# Side-chain changes in a minibinder against a general stress protein 17M-like domain

The target was a general stress protein 17M-like domain-containing protein from Chloroflexota, possibly a single domain of it.

Target sequence: MSTYQNPNPQQTPIVAGVFQSENQAKVAVDELRKHNFAHDQIGVAIPEKSQVDSLSQDFMKLGVPQQQASYYESEFNSGHIVVSVRPDGREGEAEHILRDSGGYDQGEKKMGEEPPMKNEGER

Starting minibinder, 93 residues: LSPEARALIRAILESEDEEEIARAAFRLILGPYDYTFEEYAALTRRLRERMGEEADVTEEEVRRALAEDDLWAGFMLFRRAERRLRRRVRRAQ

This is the structural model for those sequences.
């Protein structure tokens, strides 16, 4: 039995938050910059009403698991803004900033819904 | 920079085909691509070179966003110029 494991190709994960308004997203970006997250660590996706693109594929290319990528695409298609951060080892700090600015993520819709269930109120 | 983002930036900066430029700029705006602030300024200036006054973005606006290190303002200027280019391309069709 071999105990050697292949190197995991996974890189630093992307942290993202969903925002219902451009003003909240702007605050989040400004706060990230104040805390020395570089411009190239911050991405913003603002929906356009005339065209819908596959945002989930873009997120998956950045290392986001398919389930989360689909969630971000669903929120984006509902007219919400997604701010993403390459945390470079500062994941908790990035998550805190996004949340304090009004951002939310899947499973955190109203502060601590249990993650094993769908929080969308499936009918 | 992801290879996809690099290709979109190259198309905007180098293509002679306004339809290709418009598609690349629109795609870049919709995606969660990492990029540098200087790249947004260069991209916006490229669109201004193509459209002249129709771009509805001034060099002073670009310079101010850079001087104030205002990433959001830089992104919104690029988005404004892209919308004007997209409208122009649609009219030509």

The target's site centred on a strand (Ile42 to Ala45), its flanking loops bearing His39, Ile46 and Glu48, and neighbouring helices bearing Val29 and Asp58. All structures and outcomes were computed, not measured by experiment. Each step changed the best design so far, called the current lead, and was judged against it.

## Step 1: Arg90Asn

Arg90, in the binder's fifth helix, only grazed target Ser50. In silico, the Arg90Asn variant's affinity declined relative to the starting design, which remained the current lead. Asn90 made no lasting contact, and binder Pro32 lost its packing against target Asp58. The slight contact at position 90 did not readily explain the decline.

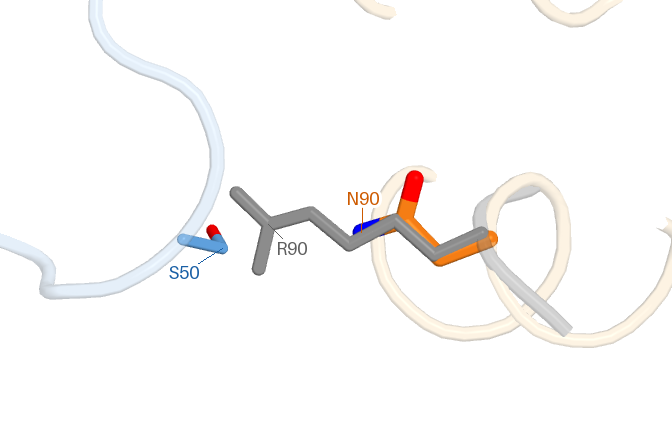
Arg90Asn near target Ser50, with the old binder laid onto the new pose, the old side chain gray, the new one orange and the target blue. In every panel, a dashed line is a polar contact in that particular model; only those that persist from model to model count as bonds in the text.

## Step 2: Leu30Thr and Phe37Leu

Binder Leu30, in helix 2, lay against target Glu48, and Phe37, in helix 3, against target His39. With Leu30Thr and Phe37Leu engineered in, the binder was predicted to be a far tighter partner and became the current lead.

Thr30 met target Val52 and Phe76, while Leu37 stayed against His39 and added a backbone hydrogen bond to it. Binder Ile29 formed a main-chain hydrogen bond with target Ile46, although binder Glu82 now approached the similarly charged Glu48. Smaller side chains may have let the backbones draw together, but neither change could be credited alone.

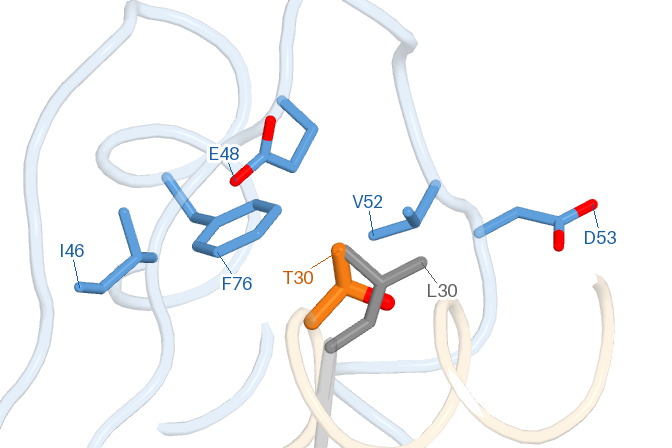
Leu30Thr with target Ile46, Glu48, Val52, Asp53 and Phe76.

## Step 3: Arg86Lys

Binder Arg86, in helix 5, formed a salt bridge with target Glu48. In the Arg86Lys mutant, modelled binding was preserved, and the current lead kept arginine. Lys86 retained the bridge, as expected of another cation. Binder Arg79 and Arg83 lost theirs to Glu48, and binder Phe26 reached target Ser50, with little net effect.

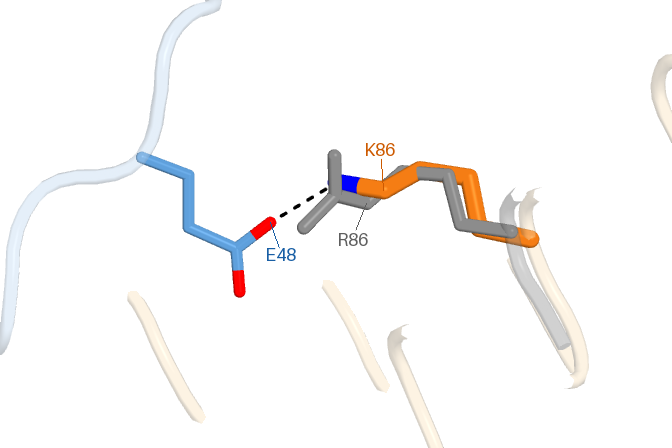
Arg86Lys with target Glu48.

## Step 4: Thr30Trp and Arg86Tyr

Binder Thr30 rested against target Val52 and Phe76, while binder Arg86 paired with target Glu48. For Thr30Trp with Arg86Tyr, the computed verdict was a severely impaired binder, and both changes were dropped. The variant could not be placed reliably on the target, so its contacts were unknown. Tryptophan may have been too bulky, and tyrosine removed a positive charge, but their effects could not be separated.

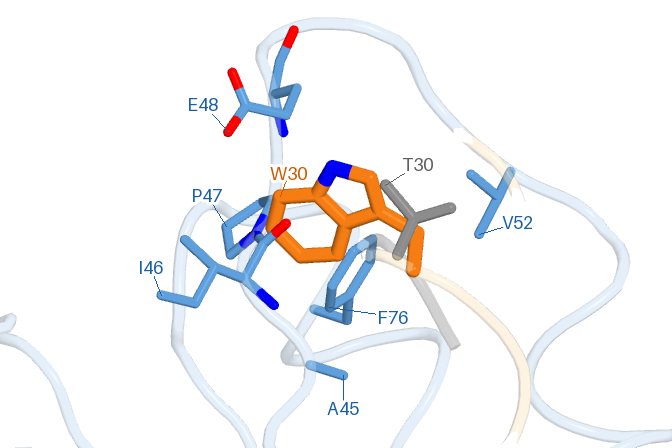
Thr30Trp, with the variant laid onto the earlier design's pose, beside target Ala45 to Glu48, Val52 and Phe76.

## Step 5: Leu71Phe

Binder Leu71, in helix 5, sat among target Val29, Arg33, His39 and Ile42. Predicted affinity following Leu71Phe turned out lower, so leucine stayed. Phe71 touched Val29 and His39 but no longer Arg33 or Ile42, suggesting that a flat, rigid ring fitted here less well than a branched chain.

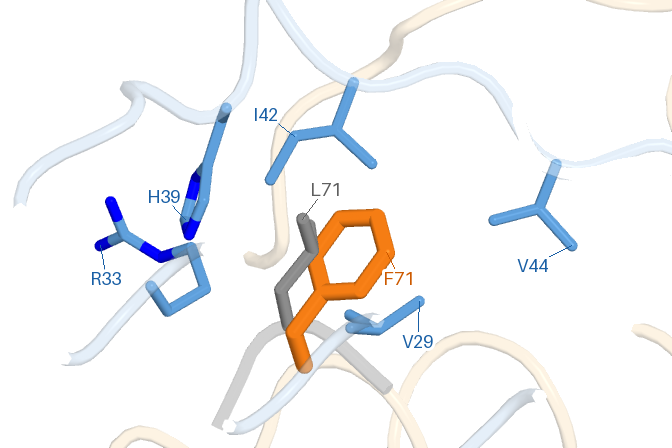
Leu71Phe with target Val29, Arg33, His39, Ile42 and Val44.

## Step 6: Tyr33His

Tyr33, in the binder loop after helix 2, made a hydrogen bond to target Asp58. The Tyr33His variant's computed affinity was on par with the current lead, which was retained. His33 merely brushed target Ile42, Gly43 and Val44, so the lost hydrogen bond had probably contributed little.

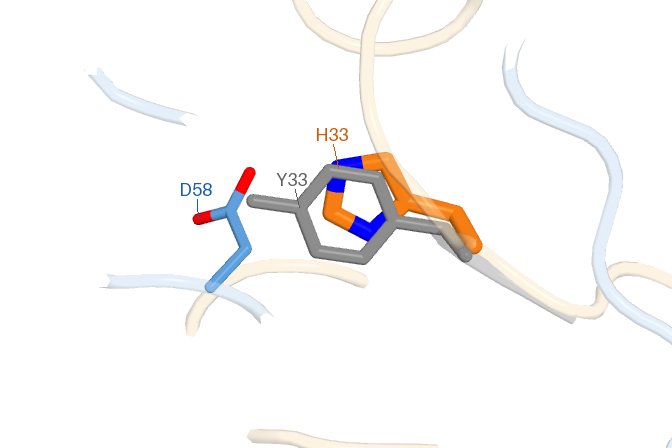
Tyr33His with target Asp58.

## Step 7: Arg83Asn

Binder Arg83, in helix 5, was salt-bridged to target Glu48. With Arg83Asn built in, the target was predicted to find the binder an essentially unchanged partner, and the change was not adopted. Asn83 hydrogen-bonded to Glu48, so a neutral polar contact apparently sufficed.

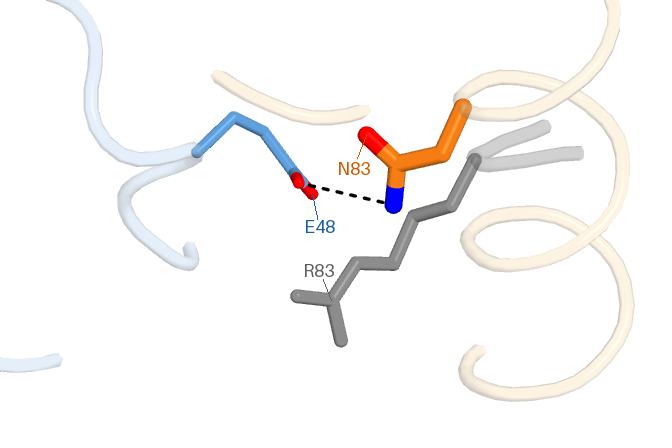
Arg83Asn with target Glu48.

## Step 8: Phe26Arg

Binder Phe26, in helix 2, leaned on target Glu48 and Val52. The Phe26Arg mutant showed diminished binding in the model and was set aside. Arg26 instead lay against target Ser50 and hydrogen-bonded to its backbone, while binder Thr30 lost Val52. The new polar contact probably failed to repay the disturbed nonpolar packing.

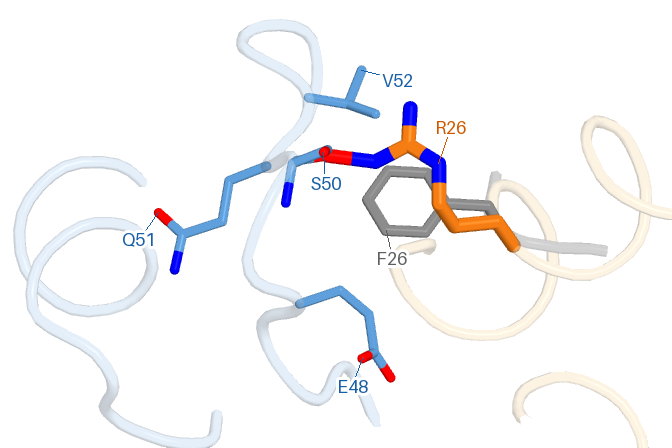
Phe26Arg with target Glu48, Ser50, Gln51 and Val52.

## Step 9: Phe26Leu

Phe26Leu replaced the same binder ring, which touched target Glu48 and Val52, with an aliphatic chain. The predicted verdict was an improved binder, and it became the current lead. Leu26 kept the Glu48 contact without Val52, and binder Asp34 gained a salt bridge to the target's Arg86. Together with the arginine result, this suggested that a compact nonpolar side chain suited position 26.

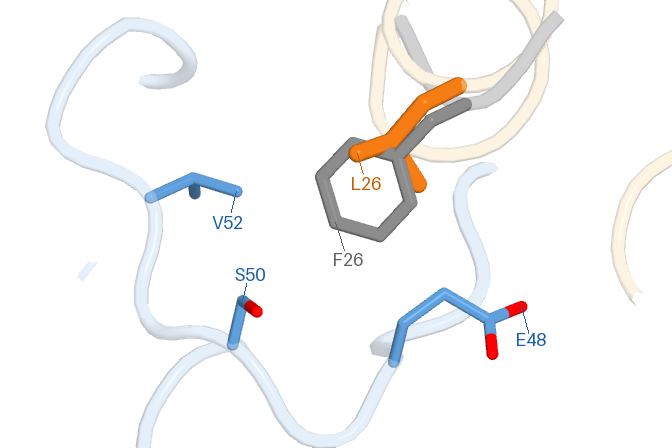
Phe26Leu with target Glu48, Ser50 and Val52.

## Step 10: Leu71Gln

Binder Leu71 now nestled against target Val29, His39 and Ile42. Following Leu71Gln, computed affinity turned out far lower, and the current lead stood. Gln71 touched Val29 and His39 and hydrogen-bonded to the histidine's side chain and backbone, but lost Ile42. Binder Asp34 also lost Ile42, while binder Thr36 lost its packing against His39 and Leu37 its backbone bond to it. With the phenylalanine result, this implied a need for both leucine's shape and its nonpolar character.

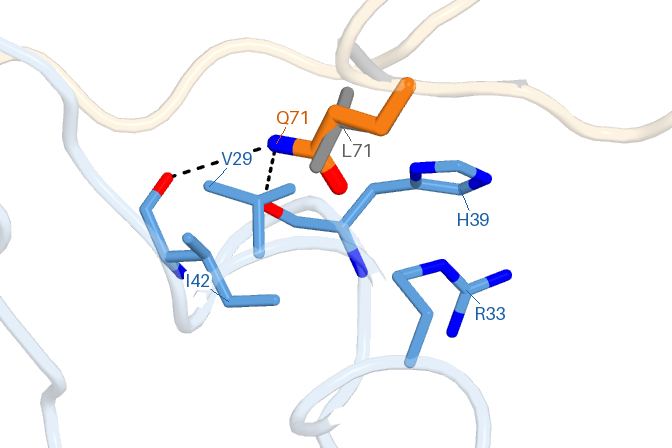
Leu71Gln with target Val29, Arg33, His39 and Ile42.

## Step 11: Phe75Tyr and Arg86Pro

In binder helix 5, Phe75 covered target Val44 and Ile46, and Arg86 paired with target Glu48. In silico, affinity with Phe75Tyr and Arg86Pro declined sharply, and neither was kept.

Tyr75 held the same partners, whereas Pro86 had no stable one. Binder Leu26 parted from target Glu48, Thr30 parted from target Phe76, and Ile29 lost its main-chain bond to Ile46. Proline may have distorted the helix, or the added hydroxyl may have been costly to bury; the pair left this unresolved.

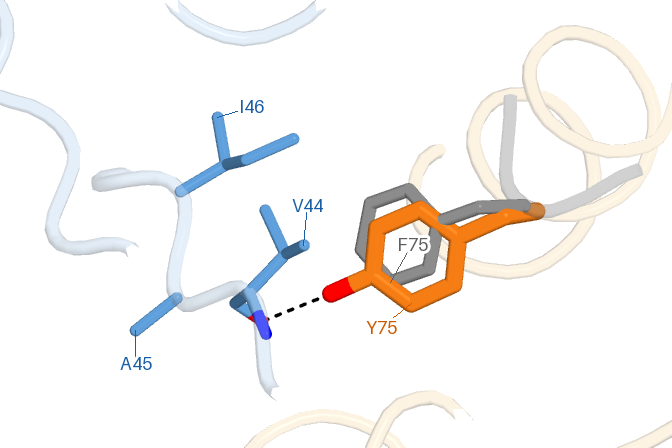
Phe75Tyr with target Val44, Ala45 and Ile46.

## Step 12: Glu82Tyr

Binder Glu82, in helix 5, held its negative charge near target Glu48. Introducing Glu82Tyr gave a partner predicted to be tighter, which became the current lead. Tyr82 lay against Glu48, plausibly replacing repulsion with useful packing. Binder Leu26 reached target Gln51 and binder Arg27 hydrogen-bonded to target Ser54, although binder Asp34 lost its bridge to target Arg86.

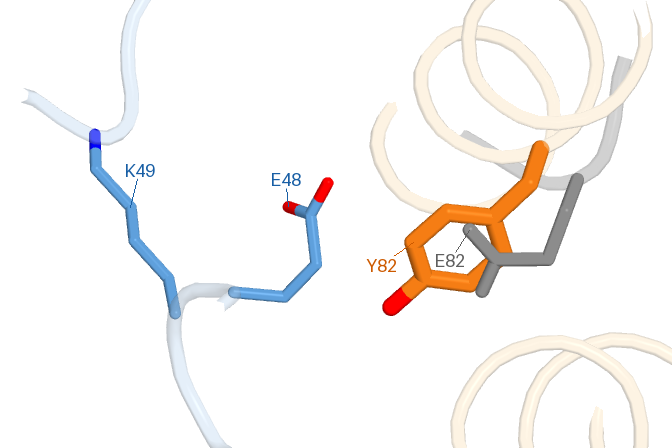
Glu82Tyr with target Glu48 and Lys49.

## Step 13: Gly31Leu

Gly31, in the binder loop, lightly touched target Val44, Ala45, Leu55 and Asp58. In the Gly31Leu mutant, predicted binding was greatly diminished, so glycine remained. Leu31 pressed against Asp58, binder Arg27 came near the likewise positive target Lys61, and binder Asp34 lost target Ile42. The loop probably lacked room for leucine or needed glycine's backbone flexibility.

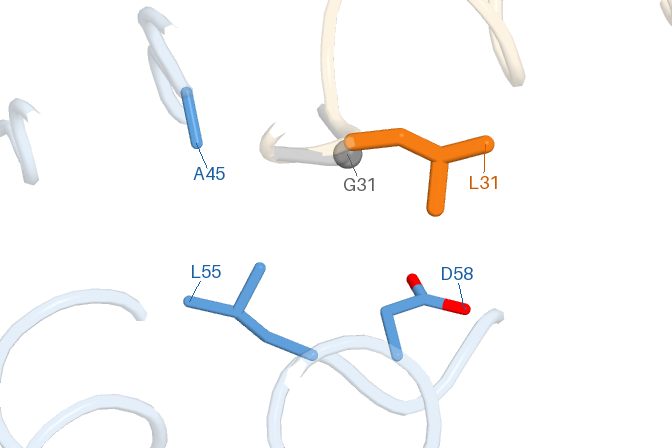
Gly31Leu with target Ala45, Leu55 and Asp58.

## Step 14: Leu37Asn

Binder Leu37 engaged target His39 through packing and a backbone hydrogen bond. The modelled verdict on Leu37Asn was an equivalent binder, and the current lead kept leucine. Asn37 preserved both interactions, suggesting that they did not require a nonpolar side chain. Elsewhere, small gains and losses seemed to balance: binder Asp34 regained target Arg86, for example, while binder Arg27 lost target Ser54.

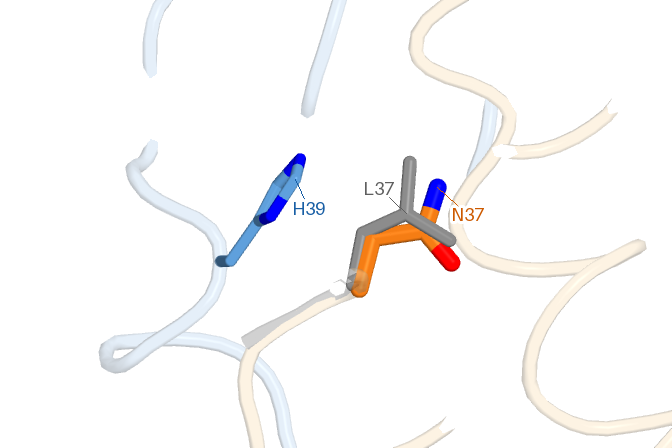
Leu37Asn with target His39.

## Step 15: Asp34Ala

Asp34, in the binder loop, abutted target Asp40 and Ile42. Predicted affinity following Asp34Ala turned out higher, making this variant the current lead. Ala34 kept both contacts, probably benefiting from the removal of a negative charge beside Asp40. Binder Pro32 gained a backbone hydrogen bond to target Ser84, and binder Glu4 and Tyr33 settled against target Lys61 and Asp58, respectively, although binder Trp72 lost target Val44.

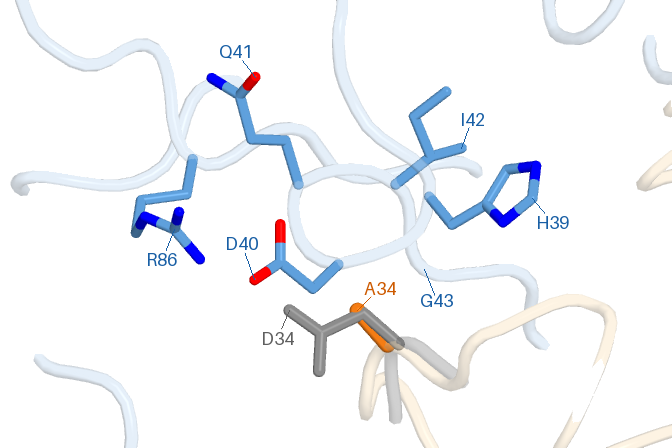
Asp34Ala with target His39 to Gly43 and target Arg86.

## Step 16: Tyr35Asp and Arg83His

Binder Tyr35, in the loop, skimmed target His39 and Ile42, while binder Arg83 bridged to target Glu48. In silico, affinity with Tyr35Asp and Arg83His was on par with the current lead, and neither was carried forward.

Asp35 remained peripheral, and His83 both touched and hydrogen-bonded to Glu48. Binder Ile29 also reached Glu48, while contacts with target Ser50, Ser54 and Lys61 were trimmed. Both positions appeared tolerant, though opposing effects could have cancelled.

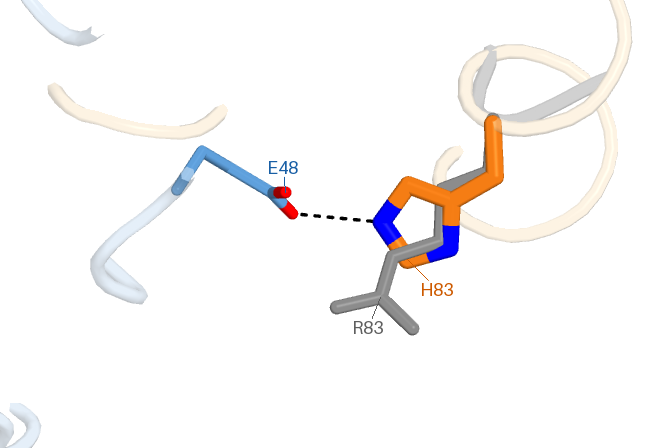
Arg83His with target Glu48.

## The final design and what the target wanted

The best design came from step 15 and carried Phe26Leu, Leu30Thr, Asp34Ala, Phe37Leu and Glu82Tyr. It was predicted to bind far better than the start, with a confidently modelled interface.

Final sequence: LSPEARALIRAILESEDEEEIARAALRLITGPYAYTLEEYAALTRRLRERMGEEADVTEEEVRRALAEDDLWAGFMLFRRAYRRLRRRVRRAQ

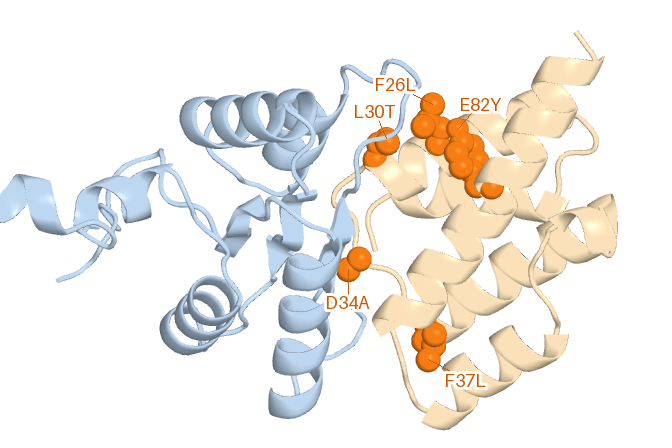
The final complex, with the target pale blue, the binder pale orange and side chains that differ from the start as orange spheres.

The predictions favoured a nonpolar core, with binder Leu71 fitted against target Val29, His39 and Ile42. The binder's aromatic Trp72 and Phe75 covered target Ile46 and its neighbours, though neither was changed alone. Along helix 2 and the following loop, they favoured compact binder residues: leucine at 26, glycine at 31, alanine at 34 and, as part of a paired change, threonine at 30. Backbone hydrogen bonds from binder Ile29, Pro32 and Leu37 accompanied this fit, and asparagine served equally at 37.

Around target Glu48, the predictions favoured tyrosine over glutamate at binder position 82, and accepted neutral hydrogen bonders at 83 and either arginine or lysine at 86. They argued against phenylalanine or glutamine at 71, bulk at 31, arginine at 26, asparagine at 90, and acidic side chains facing target Asp40 or Glu48. They also disfavoured the pairs Thr30Trp with Arg86Tyr and Phe75Tyr with Arg86Pro.